Engineer: The target is the addiction module toxin RelE from an unclassified Helicobacter: MSLNPDLVAKFFEIIELMDRINSANLGMPYTKSLNNGLFEIRLKAKSGIARSVFCYFEKNSIVILHTFVKKSQKTPIKDINICIQRKKDLLNEK

The starting antibody Fv, with heavy (HC) and light (LC) chains each numbered sequentially, is: VH: QVQLQQSGGGSVKPGGSLKLSCSASGFTSDVALWSWVRQTPEKRLEWVASMLEDDYTGYPDTVKGRFTISRDTVKNIVYLQMSSLRSEDTAMYYCVRLDSSDAYWGQGTTVTVSS VL: DVLLTQTPLSLPVSLGEQASISCRSSQSLQYFNGKPSLEWYLQKPGQSPKLLIYKVSNRASGVPDRFSGSGSGTDFTLKISRVEAEDLGIYYCFQIDGLRLTFGGGTKLEIK

Analyst: All structures and binding outcomes here are computed predictions, not measurements.

Engineer: Does HC Leu52Thr + LC Phe32Leu strengthen binding?

Analyst: No, predicted binding about matches the start, which remains the current lead. HC Thr52 trades packing on target Ile21 and Pro29 for a hydrogen bond to the Leu26 backbone. LC Leu32 keeps phenylalanine's contacts and adds target Ser23.

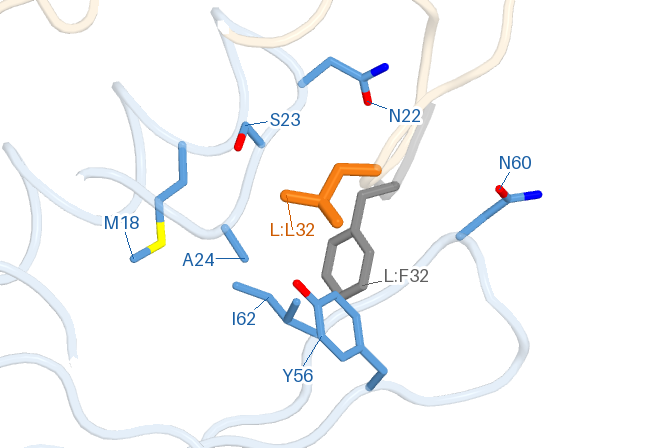
LC Phe32Leu near target Asn22, Ala24 and Tyr56, with the old side chain gray (overlaid on the new pose), the new one orange and target residues blue. Each close-up shows one of several predicted models, with close polar atoms joined by dashes; the description keeps to bonds found in a majority of the models.

Engineer: Does HC Asp102Lys + LC Asn33Leu bind less or more avidly?

Analyst: More avidly, by prediction, so it becomes the current lead. LC Asn33 only grazed the target, whereas leucine packs against its Asp19, Tyr56, Ser61 and Ile62, plausibly burying more surface. HC Lys102 keeps the backbone bond to target Arg20. Neither substitution is tested alone.

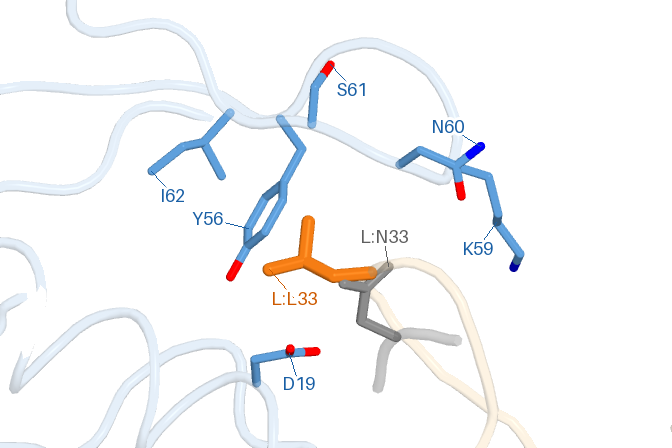
LC Asn33Leu near target Asp19, Tyr56, Ser61 and Ile62.

Engineer: Could LC Phe32Gln + LC Leu33Asn boost avidity?

Analyst: No, predicted binding falls. Both CDR-L1 side chains lose their packing, including on target Tyr56. A hydrogen bond from LC Asn33 to target Asp19 apparently cannot compensate.

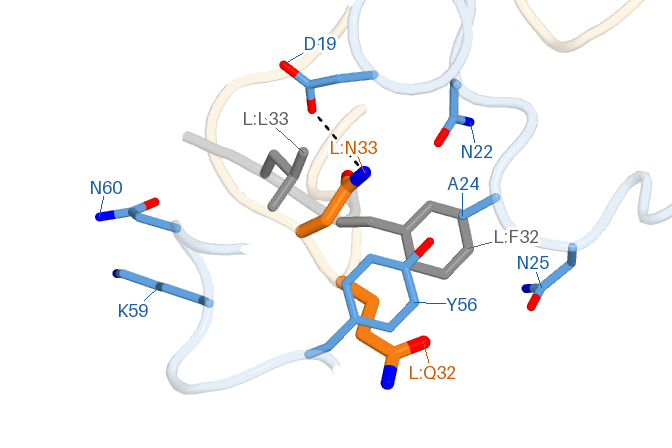
LC Phe32Gln + LC Leu33Asn near target Asp19, Asn25 and Tyr56.

Engineer: Does HC Val31Phe + HC Ser100Glu make the binder less effective?

Analyst: Yes, it is predicted to be less effective. HC Phe31 loses valine's packing on target helix residues Glu13 and Leu17. HC Glu100 sits close to target Glu16, where like charges may repel.

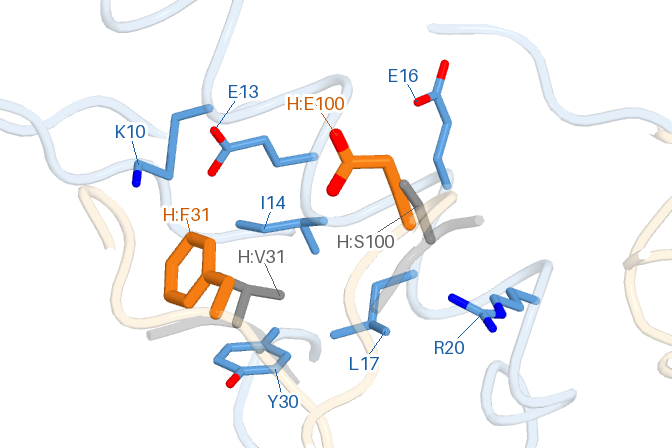
HC Val31Phe + HC Ser100Glu near target Glu13, Glu16 and Leu17.

Engineer: Does HC Leu33Phe + LC Ser37Ile give stronger binding than the current lead?

Analyst: No, modelled binding weakens. HC Phe33 still rests on target Ile21. LC Ser37 bonded to the target backbone at Asp19, Arg20 and Asn22, while isoleucine, lacking a hydroxyl, only packs on Asn22. Those lost bonds may be the cost.

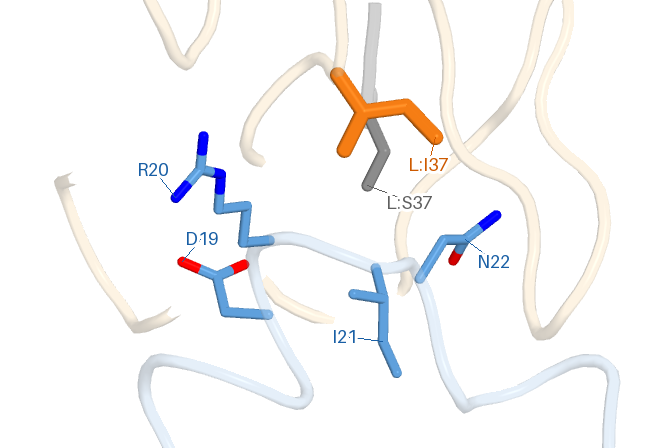
LC Ser37Ile near target Asp19, Arg20 and Asn22.

Engineer: Is HC Ser29Arg + HC Asp30Glu + LC Tyr31Trp + LC Ile96Val less or more avid?

Analyst: About equally avid in the prediction, so the current lead stays. HC Arg29 trades a hydrogen bond to target Glu13 for a salt bridge to Glu16. HC Glu30 keeps the bridge to target Lys10, and LC Val96 still touches target Ile21. LC Trp31 shifts from target Lys59 to Asn60, while LC Leu33 loses some packing.

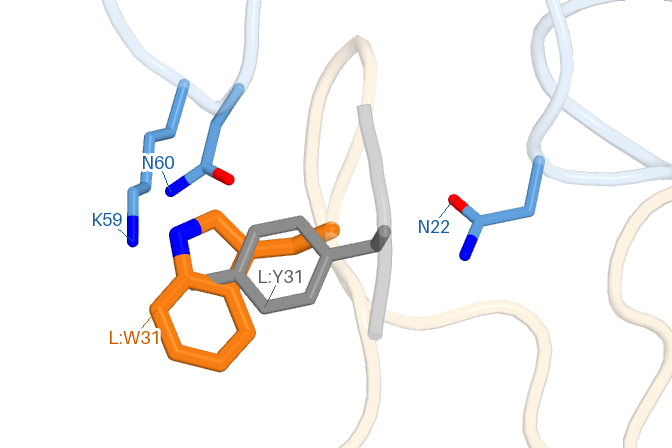
LC Tyr31Trp near target Lys59 and Asn60.

Engineer: Could HC Asp99Tyr + LC Tyr31Asn + LC Ser37Asn + LC Glu39Trp improve binding?

Analyst: No, predicted binding drops sharply, although HC Tyr99 bonds to target Glu13 and LC Asn31 to target Asp19. LC Asn37 keeps only the target Arg20 backbone bond, and LC Trp39 replaces a salt bridge to that arginine with packing. Crowding there is possible, but no single substitution can be blamed.

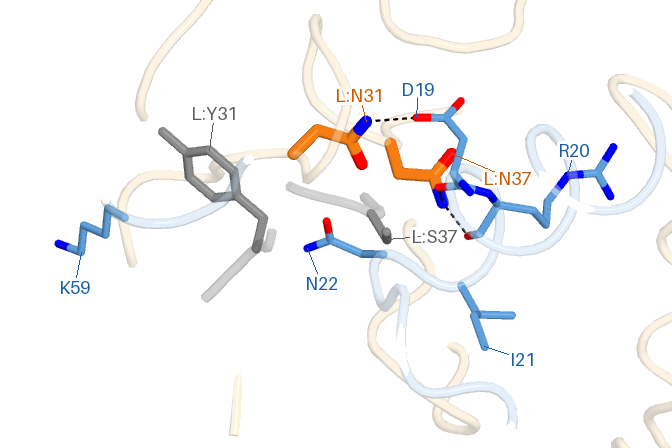
LC Tyr31Asn + LC Ser37Asn near target Asp19, Arg20 and Asn22.

Engineer: Does HC Val31Ile + HC Leu52Ile + HC Ser101Met + LC Ile96Asn impair binding?

Analyst: No, it is predicted to be about as effective, and is not carried forward. HC Ile31 keeps valine's contacts and adds target Lys10, while HC Ile52 exchanges target Ile21 for Tyr30. HC Met101 remains peripheral, and LC Asn96 still packs on target Ile21.

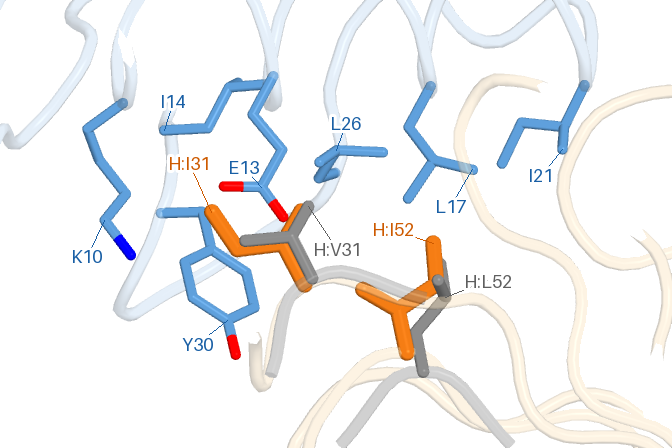
HC Val31Ile + HC Leu52Ile near target Lys10, Ile21 and Tyr30.

Engineer: Does HC Glu53Asp + HC Lys102Asp + LC Phe32Glu + LC Ser37Gly tighten binding?

Analyst: No, computed binding weakens. HC Asp53 no longer reaches target Tyr30, though HC Asp102 retains the backbone bond to target Arg20. LC Glu32 swaps phenylalanine's packing for a backbone bond to target Asn22, and LC Gly37 loses serine's hydrogen bonds. Several losses may contribute.

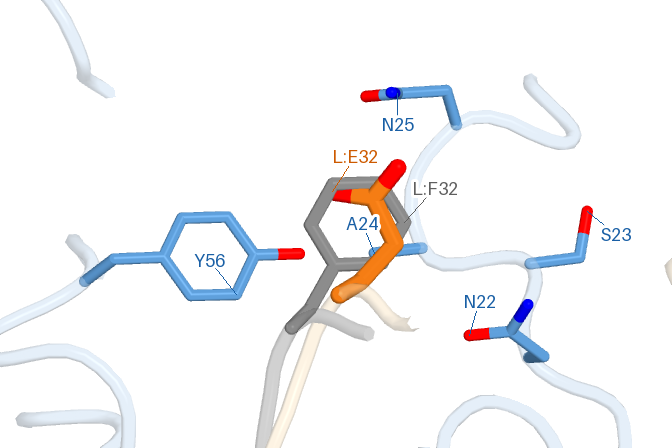
LC Phe32Glu near target Asn22, Ala24 and Tyr56.

Engineer: Does HC Asp30Trp + HC Tyr56Phe bind less or more avidly?

Analyst: About equally, as modelled, leaving the current lead in place. HC Trp30 keeps the backbone bond to target Tyr30 but loses the Lys10 salt bridge, which may therefore be dispensable. HC Phe56 packs on target Leu26, which tyrosine only brushed.

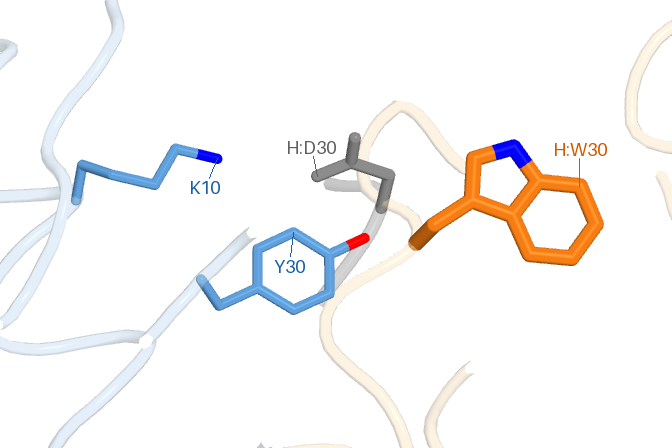
HC Asp30Trp near target Lys10 and Tyr30.

Engineer: Could HC Glu53Asp + LC Phe32Asn raise avidity?

Analyst: No, binding is expected to stay level, and the current lead stands. HC Asp53 again loses target Tyr30. LC Asn32 gives up phenylalanine's contacts but bonds to the target backbone at Ser23 and Asn25 and packs on Leu26. A well-placed polar group can apparently serve here.

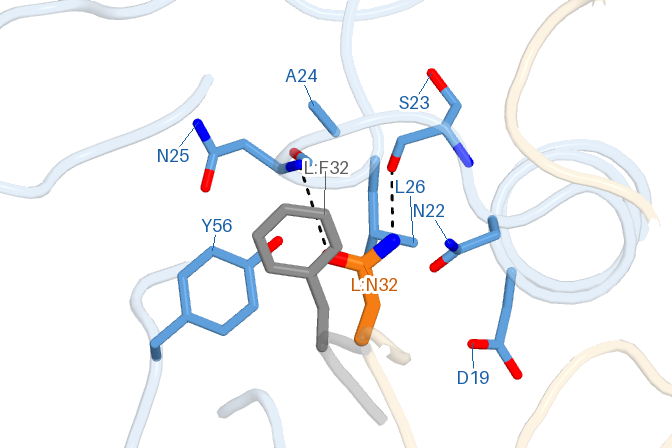
LC Phe32Asn near target Ser23, Asn25 and Leu26.

Engineer: Does HC Ser101Glu + LC Tyr31Phe + LC Phe32Ile + LC Glu39Thr make binding less effective?

Analyst: No, predicted binding improves, making this the current lead. LC Ile32 reaches target Met18 and Asn60 and makes a backbone bond to Asn22. HC Glu101 gains a backbone bond to target Arg20 as HC Lys102 loses one, and HC Tyr56 now bonds to target Asn25. LC Phe31 makes little contact and LC Thr39 no steady one. The salt bridges to target Lys10 and Arg20 disappear, so neither seems essential.

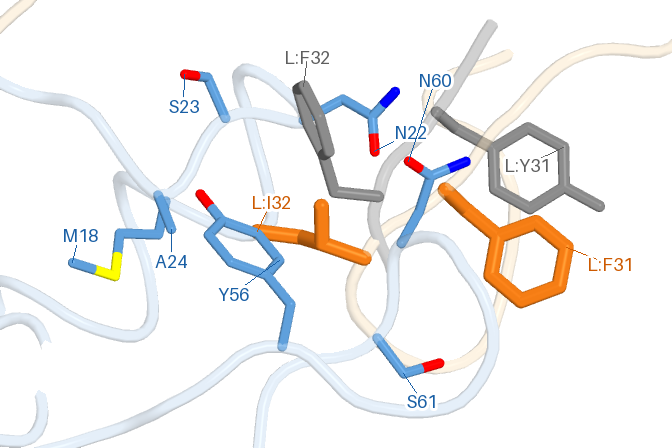
LC Tyr31Phe + LC Phe32Ile near target Met18, Asn22 and Asn60.

Engineer: Does HC Leu98Ile + HC Ser100Val + LC Lys35Arg + LC Gly98Phe bring stronger binding?

Analyst: No, predicted binding is far weaker, with no reliable placement on the target. Previously HC Ser100 touched target Glu13, while HC Leu98 and LC Lys35 were marginal. LC Gly98 bonded backbone to backbone with target Ile21. A ring might obstruct that close approach, but there are no new contacts to judge by.

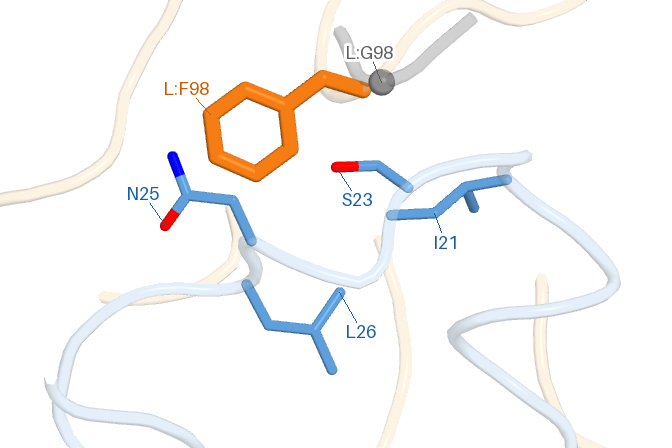
LC Gly98Phe with target Ile21, Ser23, Asn25 and Leu26.

Engineer: Is HC Ser100Asn + LC Ile32Thr less or more avid than the current lead?

Analyst: Much less avid, the prediction says. HC Asn100 leaves target Glu13 and bonds to Glu16 and Arg20. LC Thr32 bonds to target Asn22 but loses all of isoleucine's packing, and HC Tyr56 loses some hold on target Asn25. The added hydrogen bonds seem a poor exchange.

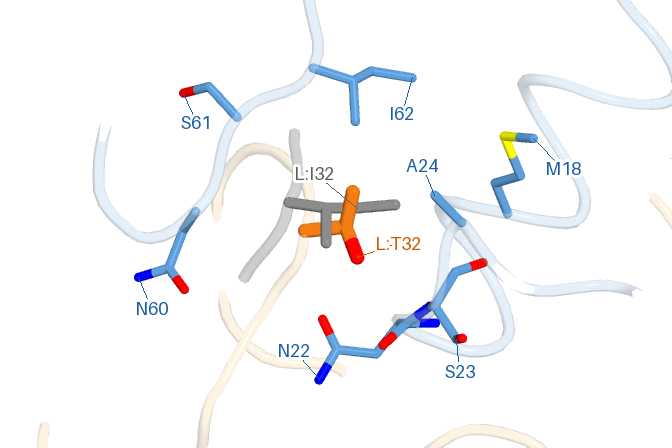
LC Ile32Thr near target Met18, Asn22 and Ala24.

Engineer: Could HC Glu53Ser + LC Asp97Asn boost binding?

Analyst: Yes, it is predicted to, and becomes the current lead. HC Glu53 lay against target Met28 and Pro29, whereas serine hydrogen-bonds to the Met28 backbone. LC Asn97 remains marginal. The new bond or the removal of negative charges could explain the gain.

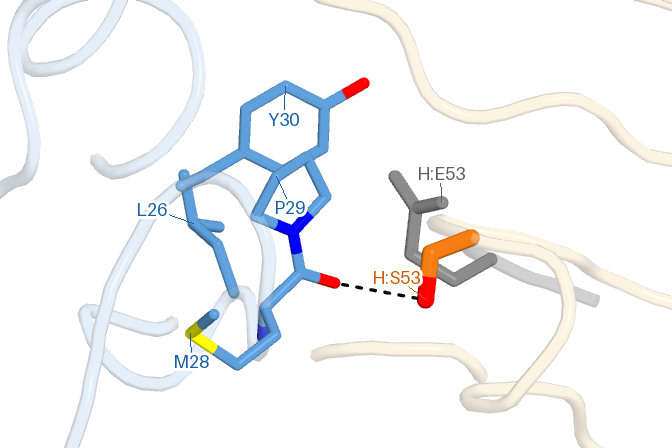
HC Glu53Ser near target Met28 and Pro29.

Engineer: Does HC Tyr56Glu + HC Leu98Phe + LC Phe31Trp + LC Ser37Asn reduce effectiveness?

Analyst: No, predicted binding is about equal, so the current lead stays. HC Glu56 loses tyrosine's bonds to target Asn25, perhaps offset by LC Trp31 bonding to target Asp19 and packing nearby. HC Phe98 still touches target Arg20, and LC Asn37 bonds to that residue's backbone instead of target Asn22.

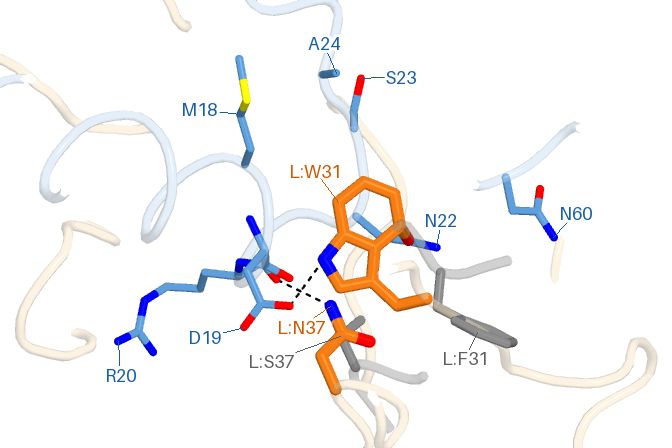
LC Phe31Trp + LC Ser37Asn near target Asp19, Arg20 and Asn22.

Engineer: Which design is best overall?

Analyst: The round 15 design, predicted with a confident interface to bind far better than the start. It carries HC Glu53Ser + HC Ser101Glu + HC Asp102Lys and LC Tyr31Phe + LC Phe32Ile + LC Asn33Leu + LC Glu39Thr + LC Asp97Asn: VH: QVQLQQSGGGSVKPGGSLKLSCSASGFTSDVALWSWVRQTPEKRLEWVASMLSDDYTGYPDTVKGRFTISRDTVKNIVYLQMSSLRSEDTAMYYCVRLDSEKAYWGQGTTVTVSS VL: DVLLTQTPLSLPVSLGEQASISCRSSQSLQFILGKPSLTWYLQKPGQSPKLLIYKVSNRASGVPDRFSGSGSGTDFTLKISRVEAEDLGIYYCFQINGLRLTFGGGTKLEIK

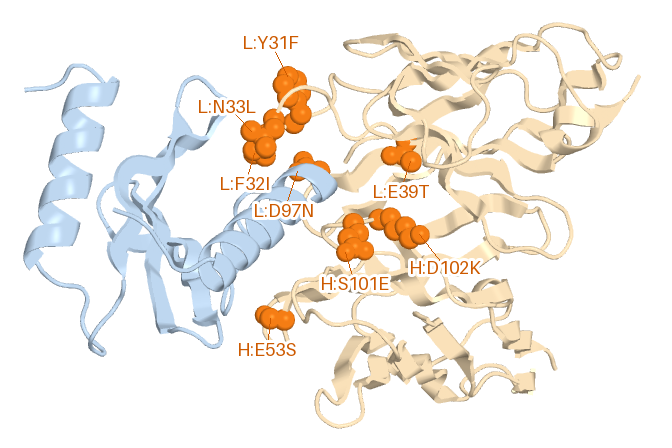
The final complex, with the target pale blue, the binder pale orange and side chains changed from the start as orange spheres.

Engineer: What does this target want from a binder?

Analyst: The predictions favor close packing and backbone hydrogen bonds along the target's helix and following loop, centered on Asp19 to Asn22. They favor aliphatic side chains at LC positions 32 and 33, against target Asn22, Ser23 and Asp19, although asparagine is tolerated at LC 32. Valine or isoleucine suits HC 31 over target Glu13 and Leu17, while HC Leu33, HC Leu52 and LC Ile96 cover target Ile21.

Hydrogen bonding is favored from LC Ser37 to target Asn22, HC Ser53 to target Met28 and HC Tyr56 to target Asn25. HC Asp99 and HC Glu101 hold target Arg20 through backbone bonds, and LC Lys55 pairs with target Asp19.

The predictions argue against making LC 32 and 33 both polar, removing the hydrogen-bonding side chain at LC 37, replacing HC Ser100, or adding bulk at HC 31, LC 39 or LC 98 with an aromatic ring. Because substitutions always come in groups, these preferences remain inferences.